## The starting design

The target was an HTH hxlR-type domain-containing protein from the Terrabacteria group.

Target sequence: MKECDCLRRNEEQKCFVAVNEALQVIHNKWAFQVITQLYYSRQRFNQLRRNVGDLSVKSLIDTLRHLEQLQIVNREVYPTIPVSVEYSLTEKGKEYRKVLLQMREWGEKWMLDSENAERQ

Starting 64-residue minibinder: PASGLSIEEVLARHAKKQERLISDMDELAKSSSKKERRRLKRDILTMFDLILFYFDEIEDFKKQ

All structures and binding effects described here were computed, and experiments would be needed to confirm them.

The binder laid two helices against a mostly helical surface. Its first helix ran along the target from His27 to Tyr40. On its second, Phe48, Ile51, Leu52 and Phe55 formed a hydrophobic strip covering target Phe32, Tyr39, Leu100, Leu101 and Met103. Beside this strip, binder Asp49 and Asp56 made salt bridges with target Arg104 and Arg97, respectively.

## Design 1: Leu11→Phe/Glu59→Asp

Leu11, on the binder's first helix, only grazed target Thr36, Gln37 and Tyr40. Glu59, on its second, hydrogen-bonded to target Tyr39. The design was predicted to bind more tightly, and both replacements were carried forward.

Phe11 packed against all three neighbours, while Asp59 kept the hydrogen bond and added a salt bridge to target Arg97. Fuller packing, the new charge pair or both may have helped.

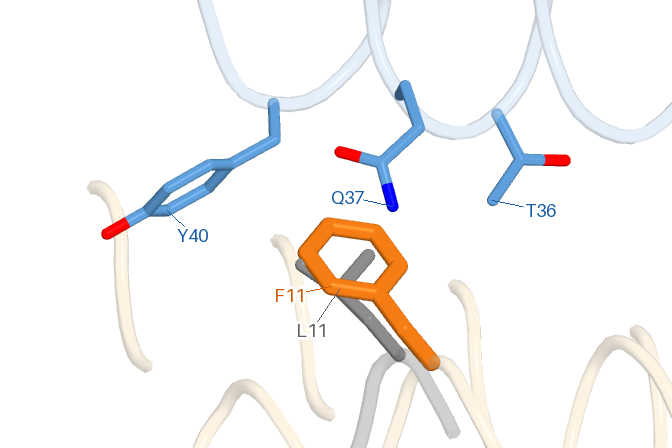
Leu11→Phe, with the old side chain gray, the new one orange, and target Thr36, Gln37 and Tyr40 blue. Each close-up shows one of several predicted models, with close polar atoms joined by dashes; the text follows the consensus of the predictions, so the two can differ.

## Design 2: Phe48→Tyr/Lys62→Ser

Binder Phe48 lay against target Leu100, Met103 and Arg104. Near the binder's end, Lys62 hydrogen-bonded to the backbone of target Tyr39 and touched target Tyr40. The pair was predicted to be strongly deleterious and was dropped.

No reliable pose emerged. A hydroxyl may have been costly to bury in that hydrophobic patch, and serine was probably too short to replace lysine's contacts.

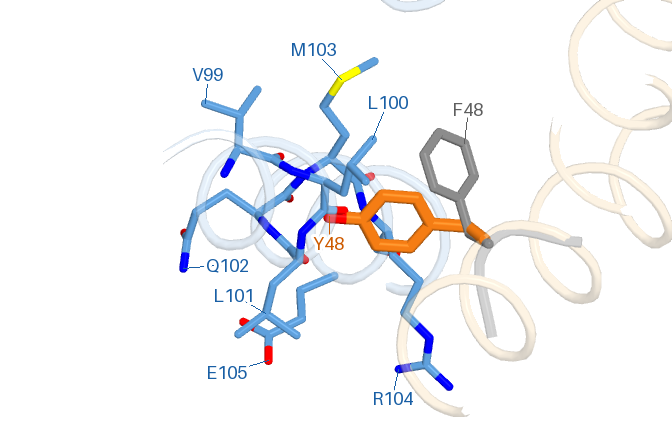
Phe48→Tyr overlaid on the earlier pose, near target Leu100, Met103 and Arg104.

## Design 3: His14→Met/Arg38→Gln

His14, in the binder's first helix, touched target Phe32 and Thr36, while Arg38, in its second, touched target Glu115. This design was predicted to bind much more tightly and became the best design so far.

Met14 packed against target Thr36, and Gln38 made little contact. Binder Gln18 gained hydrogen bonds to the target backbone at Ile26 and Asn28, and binder Leu21 reached target Ile26. The first helix may have settled more favorably, though neither replacement was tested alone.

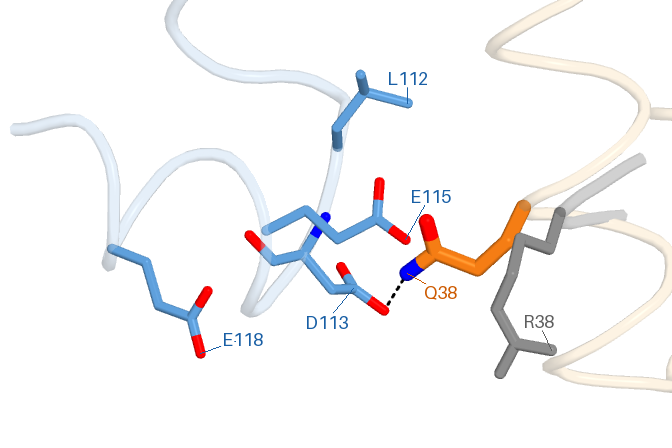
Arg38→Gln with target Leu112, Asp113, Glu115 and Glu118.

## Design 4: Leu45→Lys/Lys62→Leu

Leu45, on the binder's second helix, rested on target Arg104, Gly107, Glu108 and Leu112, and binder Lys62 bonded to the backbone of target Tyr39. The result was predicted to bind much more weakly than design 3.

Lys45 retained only target Glu108 and Leu112, and Leu62 lost the hydrogen bond. Exchanging hydrophobic and charged side chains apparently cost packing at one site and a polar contact at the other.

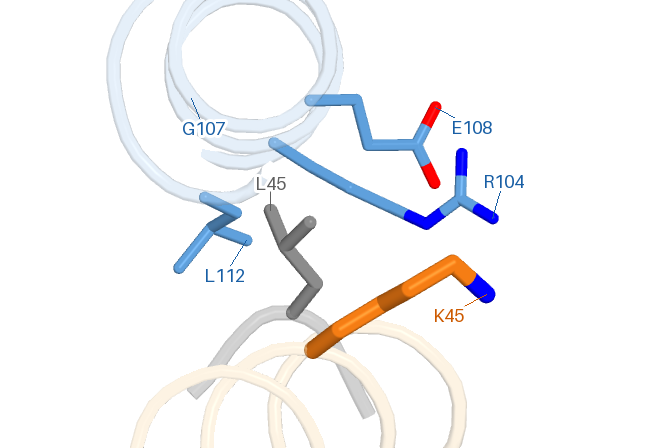
Leu45→Lys with target Arg104, Gly107, Glu108 and Leu112.

## Design 5: Phe11→Leu/Gln38→Arg

Both replacements restored starting residues. Phe11 had covered target Thr36, Gln37 and Tyr40, while Gln38 had brushed target Leu112 and Asp113. The reversal was predicted to be neutral, so design 3 stayed.

Leu11 still met target Thr36 and Gln37, and Arg38 scarcely reached target Glu115. This suggested, indirectly, that binder Asp59 and Met14 mattered more to the earlier gains.

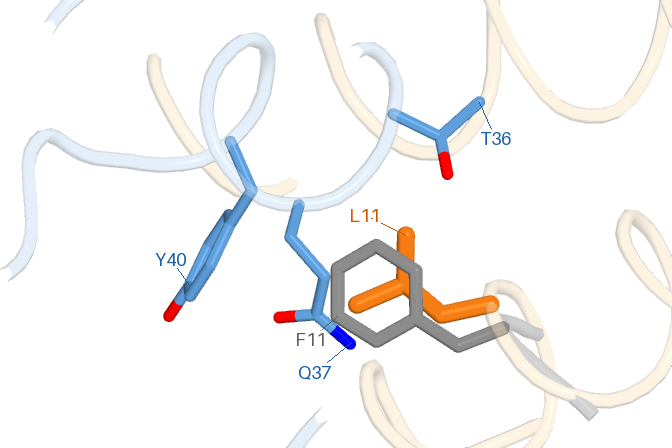
Phe11→Leu beside target Thr36, Gln37 and Tyr40.

## Design 6: Ile22→Met/Ile51→Leu

Binder Ile22, on the first helix, contacted target His27, and binder Ile51 contacted target Phe32. The design was predicted to bind about as tightly as design 3 and was not kept.

Both new side chains held the same partners, although binder Met25 lost target His27. These sites seemed to tolerate modest changes in hydrophobic shape.

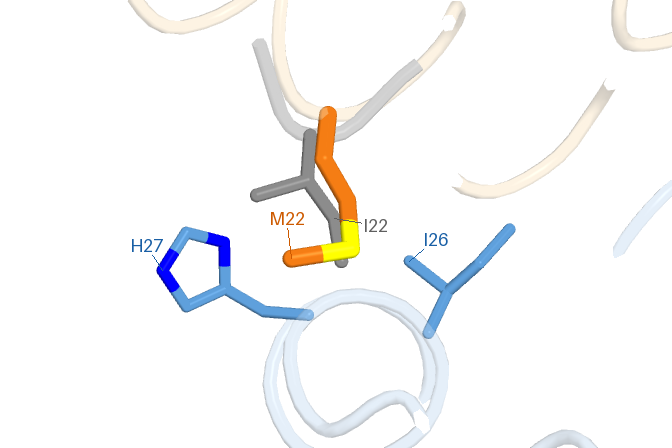
Ile22→Met near target Ile26 and His27.

## Design 7: Gln18→Arg/Ile51→Leu

Gln18, in the binder's first helix, hydrogen-bonded to the target backbone at Ile26 and Asn28 and lay against target Lys29 and Phe32. Binder Ile51 touched the same phenylalanine. The pair was predicted to be beneficial, making this the best design so far.

Arg18 kept the packing and the bond to target Ile26, and Leu51 stayed on target Phe32. Binder Met14 and Ile22 gained contacts with target Phe32 and Ile26, respectively. Because Leu51 also appeared in the neutral design 6, arginine was the likelier contributor, perhaps by letting its neighbours pack more closely.

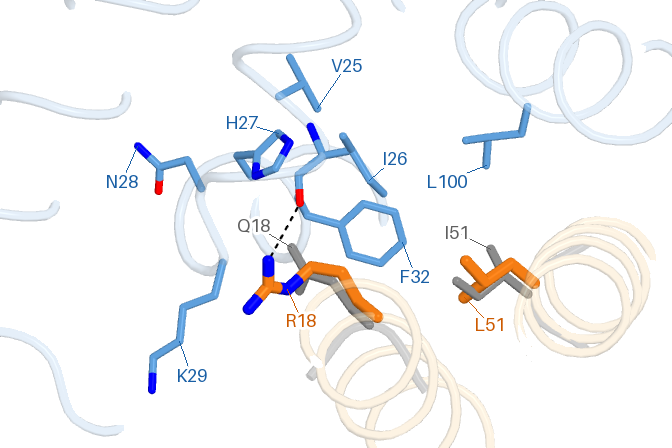
Gln18→Arg/Ile51→Leu with target Ile26, Asn28, Lys29, Phe32 and Leu100.

## Design 8: Phe11→Ala/Leu21→Ile

Along the binder's first helix, Phe11 covered target Thr36, Gln37 and Tyr40, and Leu21 met target Ile26. The design was predicted to bind far more weakly than design 7.

Its placement was uncertain. Alanine probably removed packing that either leucine or phenylalanine could supply, and isoleucine, which branches close to the backbone, may have fitted poorly.

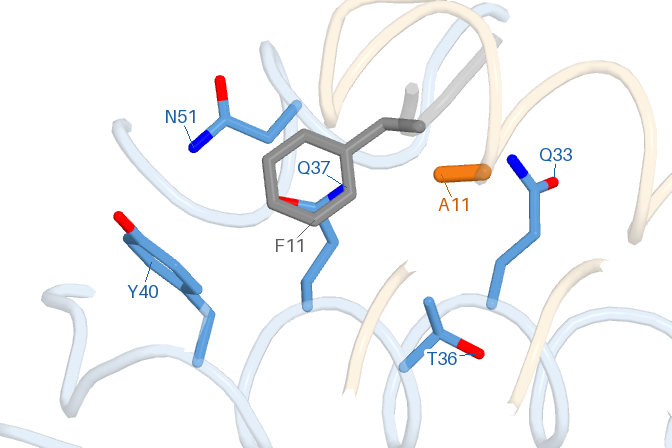
Phe11→Ala with target Gln33, Thr36, Gln37 and Tyr40.

## Design 9: Ile7→Tyr/Arg18→Pro

Early in the first helix, binder Ile7 touched target Tyr40, while binder Arg18 bonded to the backbone of target Ile26. These replacements were predicted to be strongly deleterious and were discarded.

The model gave no dependable contacts. Proline lacks the backbone hydrogen that a helix needs and cannot reproduce arginine's bond, so it was a plausible cause, though the bulky tyrosine could have contributed.

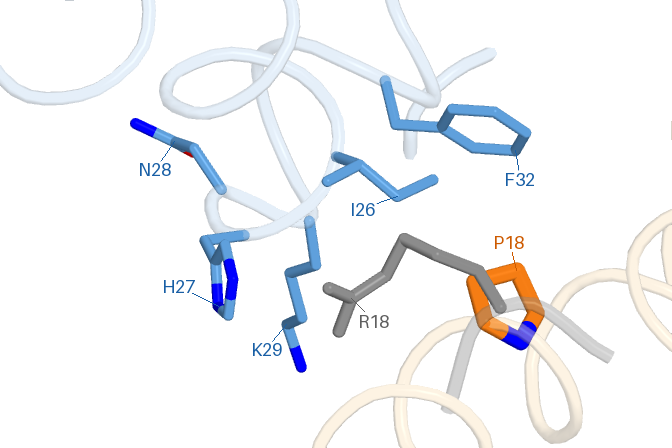
Arg18→Pro overlaid on the earlier pose, near target Ile26, Lys29 and Phe32.

## Design 10: Glu19→Asp/Ile58→Tyr

Glu19, on the binder's first helix, hardly reached target Lys29. Ile58, late in its second, sat against target Tyr39 and Tyr40. The design was predicted to bind much more weakly, leaving design 7 in place.

No trustworthy arrangement was found. A third tyrosine may have crowded the target's two, and aspartate generally supports a helix less well than glutamate.

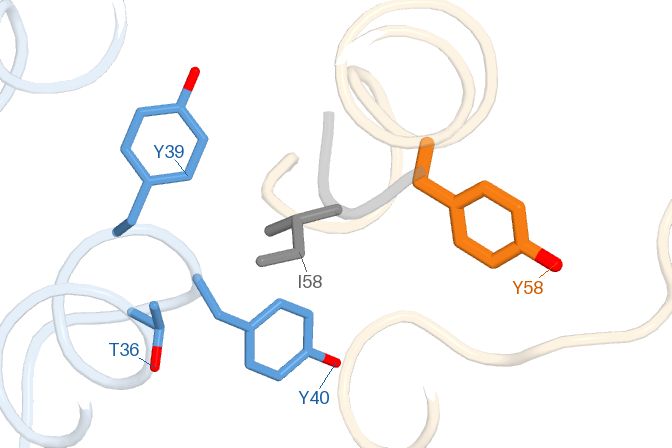
Ile58→Tyr overlaid on the earlier pose, beside target Thr36, Tyr39 and Tyr40.

## Design 11: Ile7→Glu/Leu45→Thr

Binder Ile7 rested on target Tyr40, and binder Leu45 on target Gly107, Glu108 and Leu112. Relative to design 7, the combination was predicted to be highly deleterious.

The binder could not be placed with confidence. Both replacements made hydrophobic contact residues more polar, which may have loosened two distant parts of the interface at once.

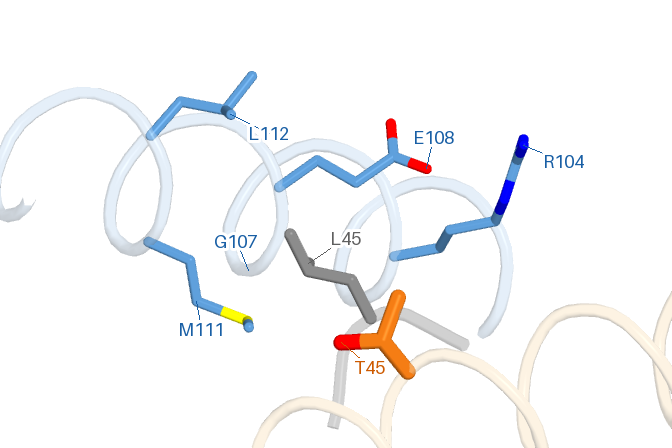
Leu45→Thr with target Gly107, Glu108 and Leu112.

## Design 12: Gln38→Arg/Arg42→Lys

Early in the binder's second helix, Gln38 had no steady partner and Arg42 leaned on target Leu112. The pair was predicted to be neutral and was not adopted.

Arg38 formed a salt bridge with target Glu115, while Lys42 only skimmed target Leu112. The effects may have cancelled, or these peripheral contacts may have counted for little.

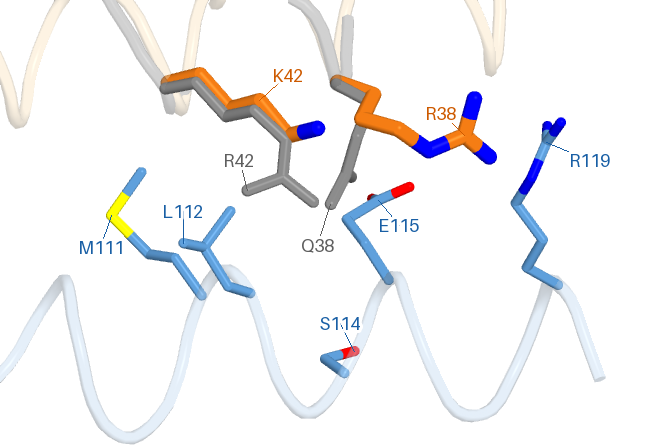
Gln38→Arg/Arg42→Lys near target Met111, Leu112 and Glu115.

## Design 13: Ala15→Val/Leu51→Phe

Binder Ala15, on the first helix, lightly touched target Gln33, and binder Leu51 met target Phe32. The design was predicted to bind more weakly than design 7.

Val15 packed against target Gln33, and Phe51 additionally reached target Ile26 and Leu100. However, binder Phe11 lost target Thr36, and binder Ile22 lost target Ile26. The larger side chains may have gained local contacts at the expense of the first helix's fit.

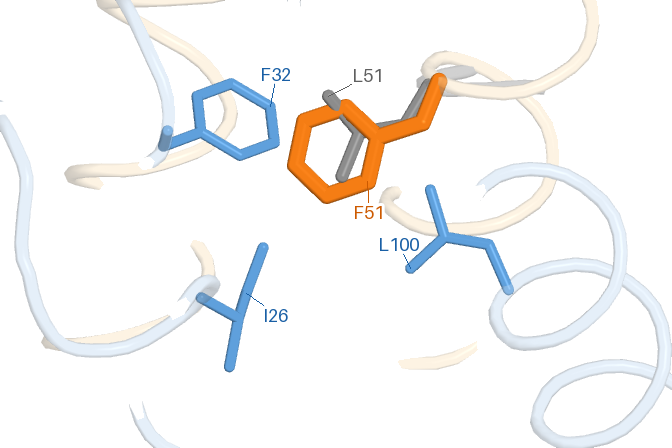
Leu51→Phe among target Ile26, Phe32 and Leu100.

## Design 14: Leu21→Trp/Lys62→Tyr

Binder Leu21 contacted target Ile26, and binder Lys62 engaged target Tyr39 and Tyr40. The replacements were predicted to be strongly deleterious and were set aside.

The pose was too uncertain to explain why. Tryptophan may have been too large for the site, and tyrosine may not have preserved lysine's bond to the target backbone.

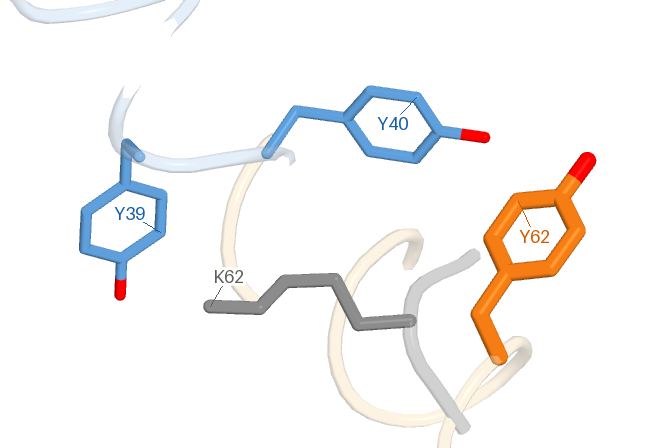
Lys62→Tyr overlaid on the earlier pose, beside target Tyr39 and Tyr40.

## Design 15: Phe48→Asp/Phe55→Leu

Within the binder's hydrophobic strip, Phe48 covered target Leu100, Met103 and Arg104, and Phe55 covered target Thr36, Tyr39, Arg97 and Leu100. The design was predicted to bind far more weakly than the best design so far.

No convincing complex resulted. Losing both rings probably hollowed out the interface, while aspartate would have put a charge against nonpolar side chains.

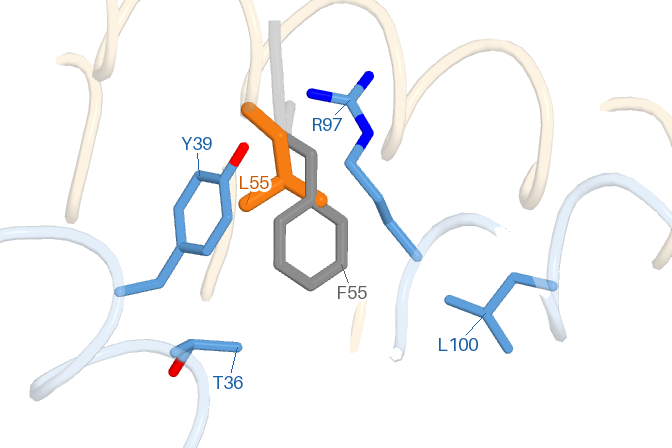
Phe55→Leu overlaid on the earlier pose, with target Thr36, Tyr39, Arg97 and Leu100.

## Design 16: Leu45→Arg/Leu52→Asp

Binder Leu45 lay on target Gly107, Glu108 and Leu112, and binder Leu52 on target Leu100, Leu101 and Arg104. The pair was predicted to be deleterious and was not kept.

Arg45 and Asp52 formed salt bridges with target Glu108 and Arg97, respectively, but gave up much of the leucines' packing. The new charge pairs apparently did not repay that loss.

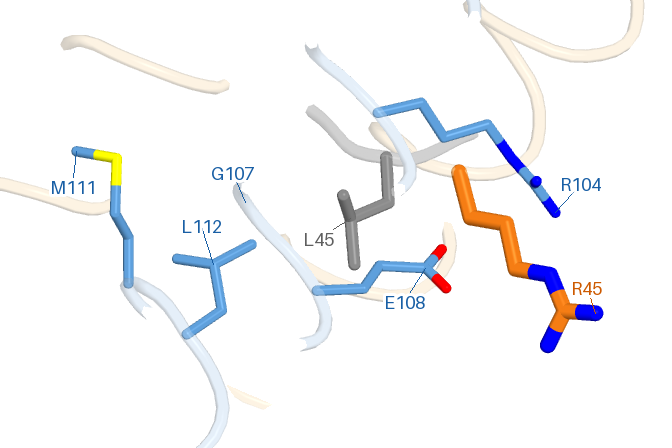
Leu45→Arg with target Gly107, Glu108 and Leu112.

## The final design

Design 7 was the best overall and was predicted to bind much more tightly than the start. It carried Leu11→Phe/His14→Met/Gln18→Arg/Arg38→Gln/Ile51→Leu/Glu59→Asp.

Final sequence: PASGLSIEEVFARMAKKRERLISDMDELAKSSSKKERQRLKRDILTMFDLLLFYFDEIDDFKKQ

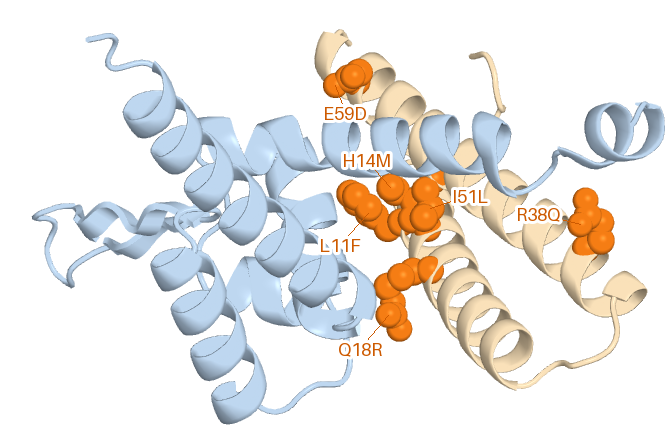
The final complex, with the target pale blue, the binder pale orange, and side chains that differ from the start as orange spheres.

## What this target wants

The predictions favored a hydrophobic second helix, with binder Leu45, Phe48, Leu52 and Phe55 along the target's Arg97 to Leu112 stretch. A medium aliphatic side chain suited binder position 51, against target Phe32, and isoleucine suited position 58. Polar contacts bordered this core: binder Asp49, Asp56 and Asp59 paired with target arginines, and binder Lys62 bonded to the backbone of target Tyr39.

On the binder's first helix, the predictions favored Ile7, phenylalanine or leucine at 11, Leu21, and probably Met14 and Arg18. Binder positions 22, 38 and 42 appeared tolerant of the alternatives tried.

The predictions disfavored making hydrophobic contacts polar or charged, even in return for salt bridges. They also went against designs that put proline in a helix, replaced binder Lys62, or introduced aromatic rings at binder positions 7, 21, 51 or 58. Because replacements came in pairs, each of these single-position preferences remained an inference.